Antibody Fv variants against the hydrogenase maturation factor HypA

Target, HypA from Bacillota: MHELGIVFHIINSLESVGRENQLTQVANVTLEIGEVSGVVDSYLKDCWKWASEKSSLLRGAKLITQEIPAVTYCEDCHQTYGTVEHGKVCPFCLGGNTYLVAGNEFNIKEIEAC

Starting Fv: VH: QVQLVQSGAEVKKPGSSVKVSCKASGYDFKIHHTHWVRQAPGQGLEWMGEILALFDTTDYNQRFKGRVTITADESTSTAYMELSSLRSEDTAVYYCAREGDDVLPALDIWGQGTLVTVSS VL: DIVMTQTPLSLSVTPGQPASISCRSSQSLLKKLNYIDLHWYLQKPGQSPQLLIYEASKRFSGVPDRFSGSGSGTDFTLKISRVEAEDVGVYYCMQSVSDHWTFGQGTKLEIK

Computed backbone of the complex, before any changes:
């Protein structure tokens, strides 16, 4: 649960982008966050509010988060299913040879800046 | 000069508790996670838990569930680790360590260690 | 928990010779945003551990360039190109991917 460390990493990345593109202000930052990534949205936004005020580029920028649903693939029967509802046991064949194919993402999707 | 200075060695009886302090200086204590790591004589390192004073959030190694309490006093830049229901196998050197920021997510500054001896 | 396995557990080296220490994790250590949460520490005799290498390959401030780290996924290596007397101690790898951090067992480096 190191949301403050994640926020610092994002801020460092965006400050590099801002220098390379001569940006002066960021209005919005949109993240894609997987449903089972382990990121606590409210903590992440609290960390962002605190940390972004320290950056002249990012001061006042809003953090927008978009959830990516978790999806699991079953190798036993070749079906996909919702991870949160069923976990590691396939609802179609009751097999356990499954792995996550979506839902652990953490990406900077877009920024709105000038 | 960034440093962590820990309280002195302690001798404890089984069933008692110990509270070790870790005073930070030379950096903004509240924005760095402070971790506790122990080392039994002749053994390796074992992570115990962490605290972030900014939001007063903790996380614990489940092996110590119910016996370890980690706290922080932001006003004195001091972290504390309390271990209760002590056993002889809790005899160890206890370290506090600072987690670096985003660009350094490792334990970059360590305290000098505190020997806790549990004997009957 | 992510299990960290070091090989060898003990290593005796003639001064000036290379040394290599392996660390294997039970799970991939690649975090989101493409950084690697694998770190190396040196504990010299009678001292606290000190950070040596972070993010698998980055030398911490003040660490001599004879130390190098490499690897990804589950397999990691610390190399010392020319061992010196001051390099004696126990080397630990550590993962910080999960909320429950774990160390390898340690590798004791001695001088022959």
């Amino acid at each position: 649960m190191h949301e403050l460390g994640i926020v610092f990493h994002i801020i460092n990345s965006l400050e590099s982008v801002g220098r390379e593109n001569q940006l002066t202000q960021v209005a919005n930052v949109t993240l894609e966050i997987g449903e089972v990534s382990g990121v606590v949205d409210s903590y992440l936004k609290d960390c962002w509010k605190w940390a972004s005020e320290k950056s002249s580029l990012l001061r006042g920028a809003k953090l927008i988060t978009q959830e990516i649903p978790a999806v699991t693939y079953c190798e036993d029967c070749h079906q996909t299913y919702g991870t949160v509802e069923h976990g590691k046991v396939c609802p179609f064949c009751l097999g356990g040879n499954t792995y996550l194919v979506a839902g652990n993402e953490f990406n900077i999707k877009e920024i709105e800046a000038c | 000069q960034v440093q962590l200075v820990q309280s002195g060695a302690e001798v404890k009886k089984p069933g008692s508790s110990v509270k070790v302090s870790c005073k930070a200086s030379g950096y903004d204590f509240k924005i760095h996670h402070t971790h506790w790591v122990r080392q039994a004589p002749g053994q390796g390192l074992e992570w115990m838990g962490e605290i972030l004073a900014l939001f007063d959030t903790t996380d614990y190694n489940q092996r110590f569930k119910g016996r370890v309490t980690i706290t922080a006093d932001e006003s004195t830049s001091t972290a504390y680790m309390e271990l209760s229901s002590l056993r002889s196998e809790d005899t160890a050197v206890y370290y506090c360590a600072r987690e670096g920021d985003d660009v350094l997510p490792a334990l970059d500054i360590w305290g000098q260690g505190t020997l806790v001896t549990v004997s009957s | 928990d992510i299990v960290m396995t070091q090989t060898p557990l003990s290593l005796s080296v003639t001064p000036g010779q290379p040394a290599s220490i392996s660390c294997r994790s039970s799970q991939s250590l690649l975090k989101k945003l493409n950084y690697i949460d694998l770190h190396w520490y040196l504990q010299k005799p009678g001292q606290s551990p000190q950070l040596l290498i972070y993010e698998a390959s980055k030398r911490f401030s003040g660490v001599p360039d004879r130390f190098s780290g490499s690897g990804s996924g589950t397999d990691f290596t610390l190399k010392i190109s020319r061992v010196e007397a001051e390099d004696v101690g126990v080397y630990y790898c550590m993962q910080s991917v999960s909320d429950h951090w774990t160390f390898g067992q340690g590798t004791k480096l001695e001088i022959k």

The site on HypA comprised the N-terminal M1 and H2, helical residues from L4 to N12 and from Y43 to W50, loop residues S37 and V39, and the stretch from N104 to F106. Numbering is sequential along each chain and follows no antibody scheme. All structures and effects described here were computed, and none was measured. Each variant was compared with the parent sequence, meaning the best design up to that point.

The Fv was changed by heavy-chain E50V, and predicted binding was impaired. In the parent sequence, this CDR-H2 glutamate lay against target H2 and hydrogen-bonded to it. Valine is shorter and its side chain cannot form that bond, which probably explains the loss, although the variant could not be placed reliably on the target.

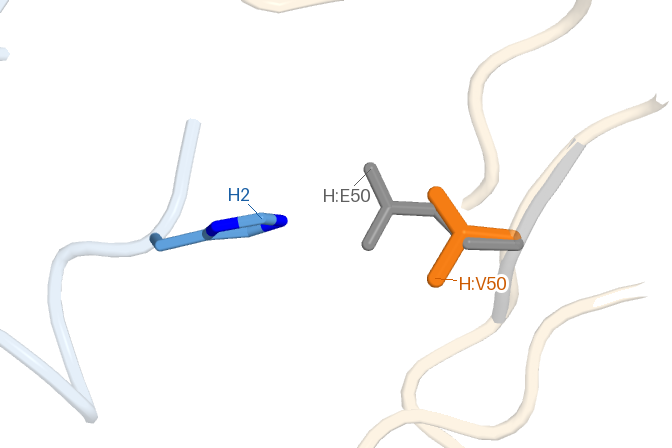
Heavy-chain E50V laid onto the parent pose near target H2, with the old side chain gray, the new one orange and the target blue. These views use one predicted model apiece and draw its polar contacts as dashes; the description keeps to bonds found in a majority of the models.

Heavy-chain D102W gave what was likely a far better binder than the parent sequence. The CDR-H3 aspartate had touched target G5, F8 and H9 and hydrogen-bonded to the backbone of the latter two. Tryptophan gave up those bonds, kept the same neighbours and reached target N12, while light-chain W101 lost contact with target H2. A broad aromatic ring may suit this helix face better than a small charged group that is costly to bury. The mutation was carried forward.

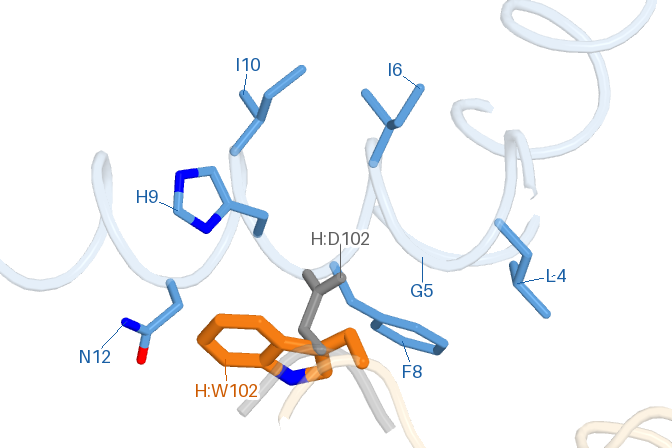
Heavy-chain D102W beside the target helix bearing G5, F8, H9 and N12.

Heavy-chain F55G appeared to impair predicted binding severely. The CDR-H2 phenylalanine had rested against target Y43, D46, C47 and W50, and no dependable pose emerged without it. Glycine presumably left that largely hydrophobic patch uncovered and may also have loosened the loop.

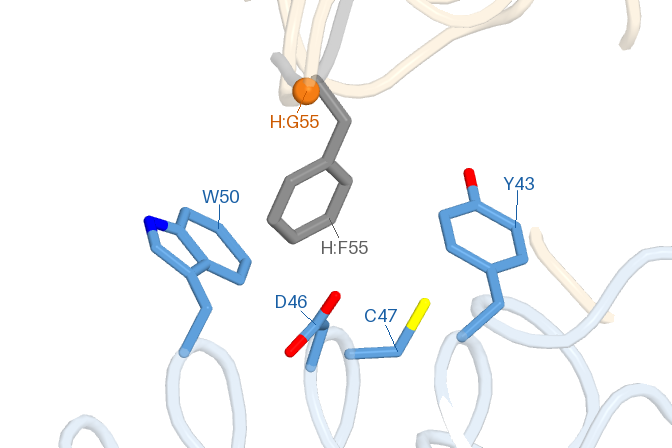
Heavy-chain F55G laid onto the parent pose, with target Y43, D46, C47 and W50.

With heavy-chain T57L, a large drop in modelled binding followed. This CDR-H2 threonine had both touched target Y43 and hydrogen-bonded to it. Leucine kept the contact but not the bond, suggesting that a larger nonpolar group was no substitute for the hydroxyl.

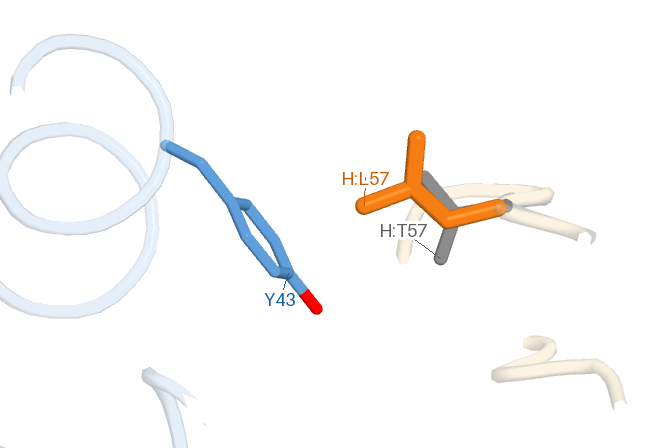
Heavy-chain T57L next to target Y43.

Light-chain Y35R was predicted to make a poorer binder than the parent sequence. The CDR-L1 tyrosine had leaned on target M1, whereas arginine found no consistent partner. Light-chain W101 regained contact with target H2, evidently without compensating. A flexible, charged side chain was probably a worse match for methionine than the ring.

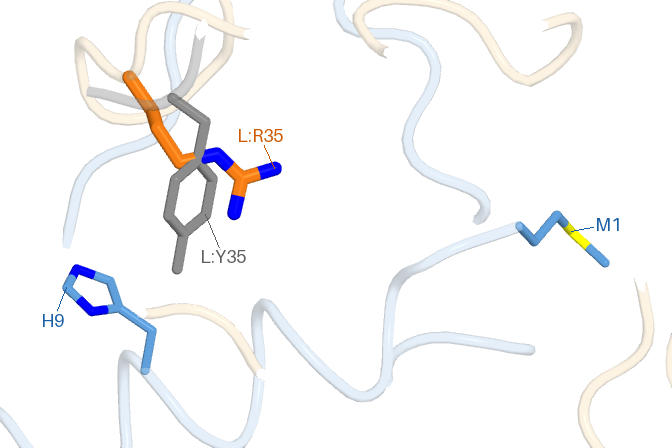
Light-chain Y35R with target M1 and H9.

Heavy-chain L52F appeared to weaken computed binding greatly. The CDR-H2 leucine had made a nonpolar contact with target L4, and with phenylalanine the placement of the Fv became uncertain. Both residues are hydrophobic, so the size or shape of the ring was the likelier problem.

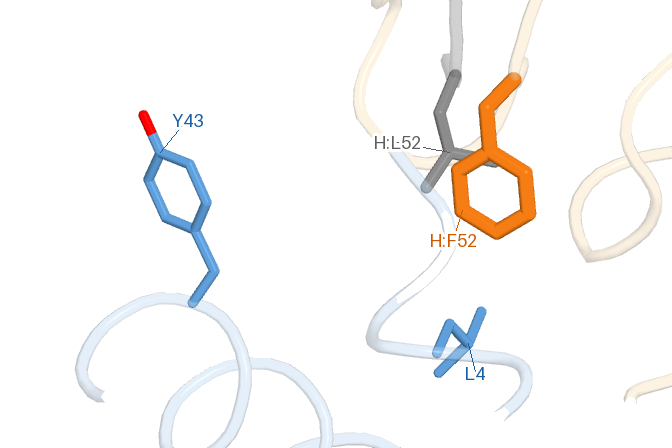
Heavy-chain L52F with target L4 and Y43.

The mutation heavy-chain I31A brought a steep fall in predicted binding. Isoleucine in CDR-H1 had sat against target W50. The variant had no trustworthy pose, but alanine's methyl group was probably too short to cover the indole ring.

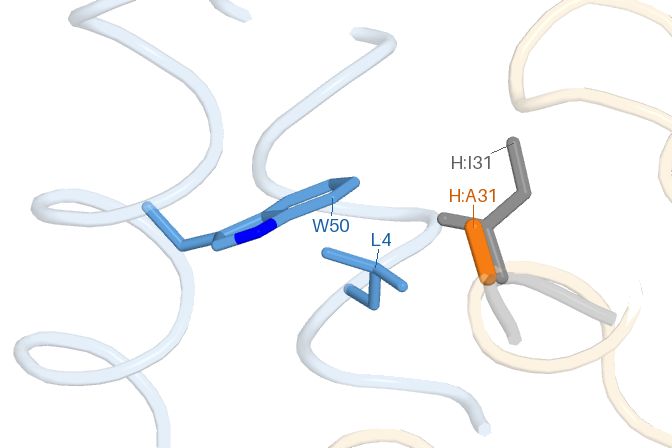
Heavy-chain I31A with target L4 and W50.

Heavy-chain E99K was expected to bind far more poorly than the parent sequence. This CDR-H3 glutamate had hydrogen-bonded to target H2, as heavy-chain E50 did, and the lysine variant settled into no clear binding mode. Replacing an acceptor with a longer, positively charged donor plausibly disrupted the acidic surroundings of the histidine.

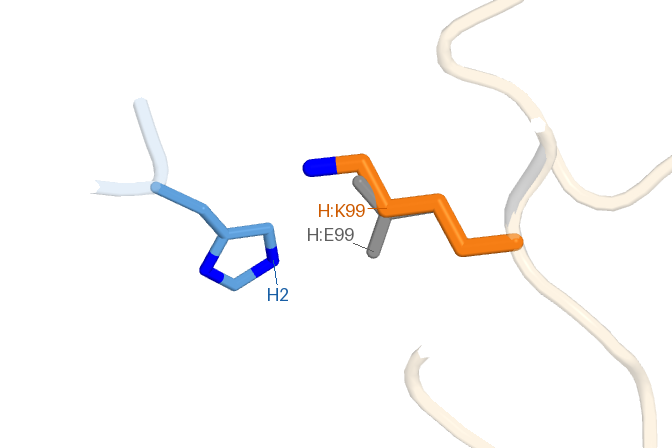
Heavy-chain E99K laid onto the parent pose, with target H2.

Heavy-chain F55I appeared to impair modelled binding. Isoleucine still met target Y43, D46 and C47 but no longer reached target W50, and heavy-chain T57 lost its hydrogen bond to target Y43. New contacts, from heavy-chain L54 to target L4 and from light-chain W101 to target H2, did not make up the difference. The loss was smaller than with glycine, consistent with isoleucine doing part of the ring's job.

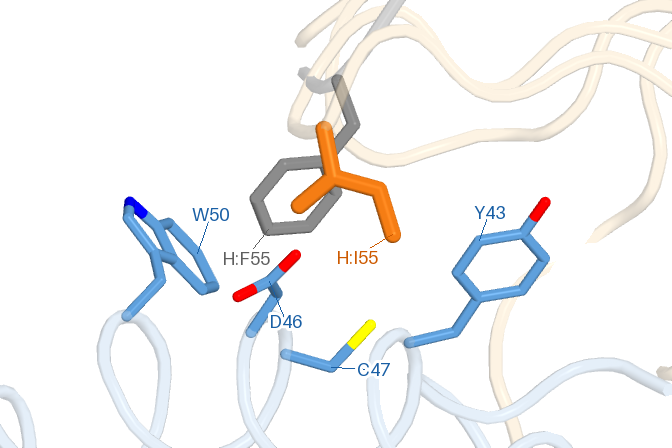
Heavy-chain F55I against target Y43, D46, C47 and W50.

The Fv was changed by heavy-chain E50T, and predicted binding fell sharply. No reliable complex was obtained. Threonine can form hydrogen bonds, but it is neutral and probably too short to take over the glutamate's bond to target H2.

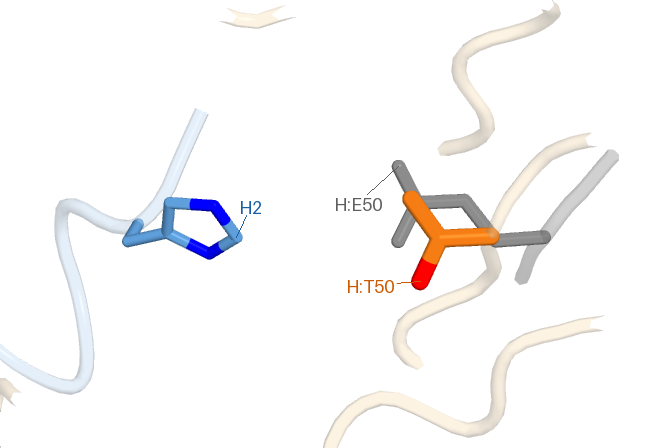
Heavy-chain E50T near target H2.

Light-chain Y35W gave what was likely a much poorer binder than the parent sequence. Tyrosine had contacted target M1, while the tryptophan variant's position on HypA was left in doubt. Aromatic character alone was apparently not enough, and the larger ring may not have fitted beside the target's N-terminus.

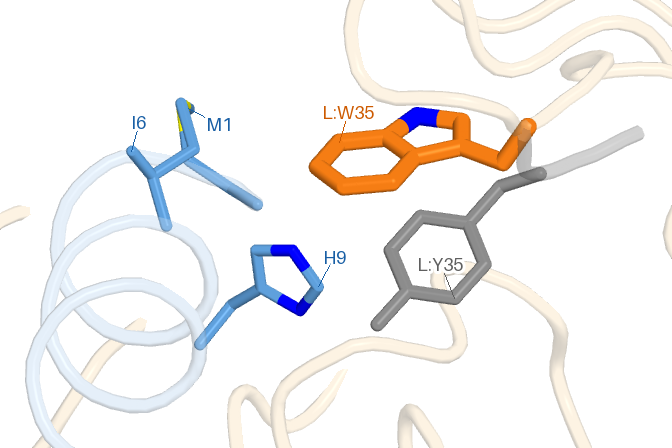
Light-chain Y35W with target M1, I6 and H9.

Heavy-chain F55V appeared to reduce computed binding greatly, and it left no well-defined pose. Valine presumably covered too little of the surface that phenylalanine had spanned across target Y43, D46, C47 and W50. Size seemed to matter here, since isoleucine cost less than either valine or glycine.

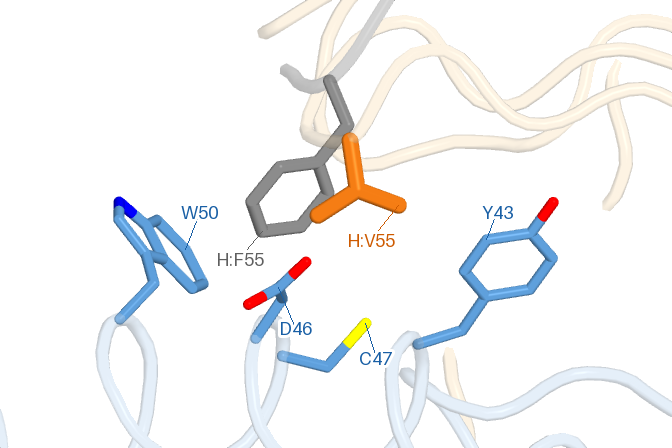
Heavy-chain F55V with target Y43, D46, C47 and W50.

With heavy-chain E50W, a large impairment of predicted binding followed. The variant could not be positioned with confidence. Tryptophan removed the carboxylate that had bonded to target H2 and may also have crowded the histidine. Nonpolar, polar and aromatic replacements had all fallen short, pointing to a need for glutamate's combination of reach and charge.

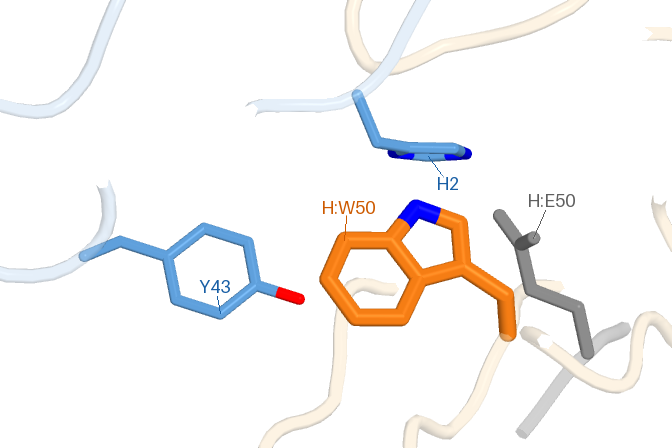
Heavy-chain E50W with target H2 and Y43.

Light-chain K31N was predicted to make a better binder than the parent sequence. The CDR-L1 lysine had made no lasting contact with HypA. Asparagine lay against target M1, and light-chain Y35 gained a contact with target H9, so the shorter, neutral residue may have let the loop sit closer. This variant, which retained heavy-chain D102W, became the parent sequence.

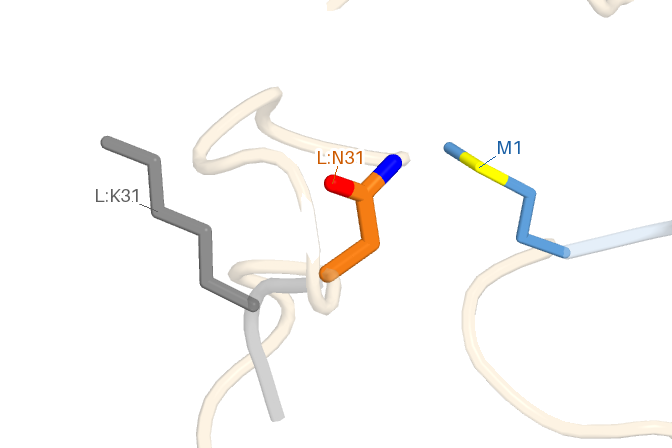
Light-chain K31N beside target M1.

Light-chain L33S appeared to impair modelled binding. The CDR-L1 leucine had nestled among target M1, I6, H9 and F106, and serine kept only M1 and H9. Losing the hydrophobic partners I6 and F106 was the probable cost of a small polar side chain.

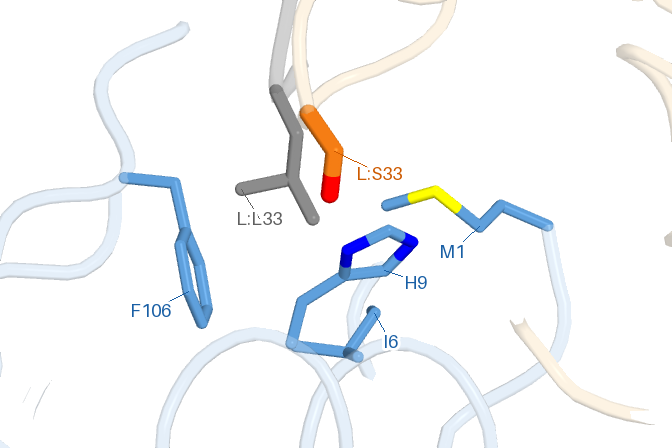
Light-chain L33S with target M1, I6, H9 and F106.

Heavy-chain E50T was made again, now alongside light-chain N31, and predicted binding dropped steeply. Where glutamate had hydrogen-bonded to target H2, threonine held no stable contact with the target. This supported the idea that it was too short to reach the histidine.

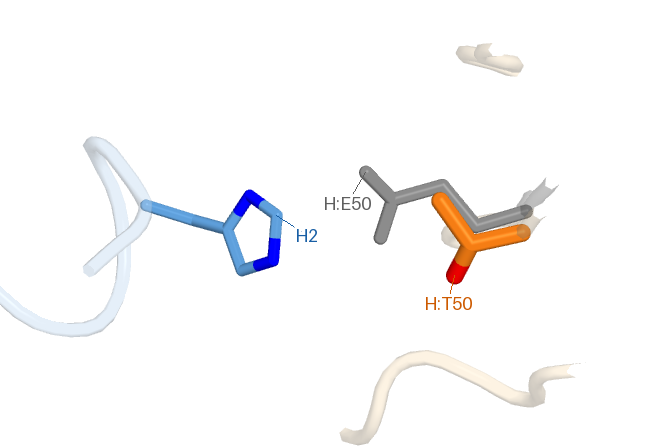
Close-up of heavy-chain E50T and target H2.

Light-chain K32L gave what was likely a better binder than the parent sequence. The CDR-L1 lysine had touched target S37, V39 and F106 and hydrogen-bonded to the backbone of S37, whereas leucine only rested against S37. The contacts therefore did not explain the gain. The mutation was kept.

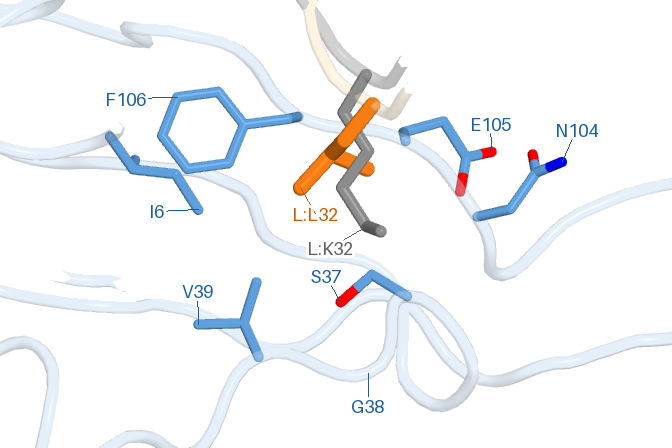
Light-chain K32L amid target residues including S37, V39 and F106.

The best design overall combined heavy-chain D102W with light-chain K31N + K32L and was predicted to bind far better than the starting Fv, through a confidently modelled interface.

Final Fv: VH: QVQLVQSGAEVKKPGSSVKVSCKASGYDFKIHHTHWVRQAPGQGLEWMGEILALFDTTDYNQRFKGRVTITADESTSTAYMELSSLRSEDTAVYYCAREGDWVLPALDIWGQGTLVTVSS VL: DIVMTQTPLSLSVTPGQPASISCRSSQSLLNLLNYIDLHWYLQKPGQSPQLLIYEASKRFSGVPDRFSGSGSGTDFTLKISRVEAEDVGVYYCMQSVSDHWTFGQGTKLEIK

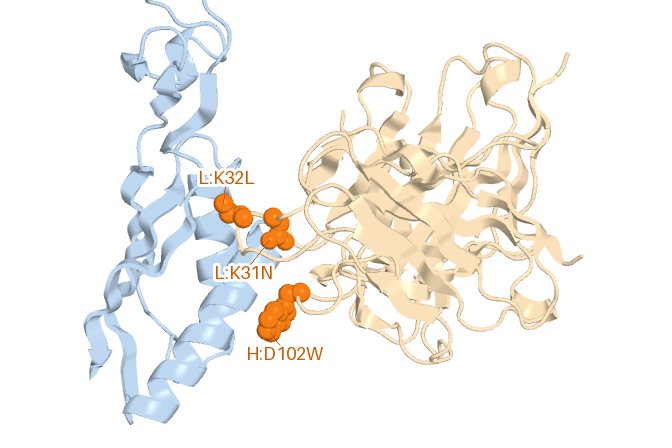
The whole final complex, with HypA pale blue, the Fv pale orange and the side chains that differ from the start as orange spheres.

On the heavy chain, the predictions favored large hydrophobic side chains over the target's helices: W102 on target F8, H9 and N12, F55 across target Y43, D46, C47 and W50, and I31 on target W50. They also favored specific polar partners, with heavy-chain E50 and E99 bonded to target H2 and heavy-chain T57 bonded to target Y43. On the light chain, they preferred neutral N31 and L32 to lysines, near target M1 and S37 respectively. Light-chain L33 supplied nonpolar reach to target I6 and F106, and light-chain Y35 set a ring against target H9.

The changes to avoid, by the same predictions, were replacing either glutamate at target H2, removing the hydroxyl of heavy-chain T57, and shrinking heavy-chain I31, heavy-chain F55 or light-chain L33. Added bulk was no general remedy, as heavy-chain position 52 did better with leucine than phenylalanine, and light-chain position 35 did better with tyrosine than with tryptophan or arginine.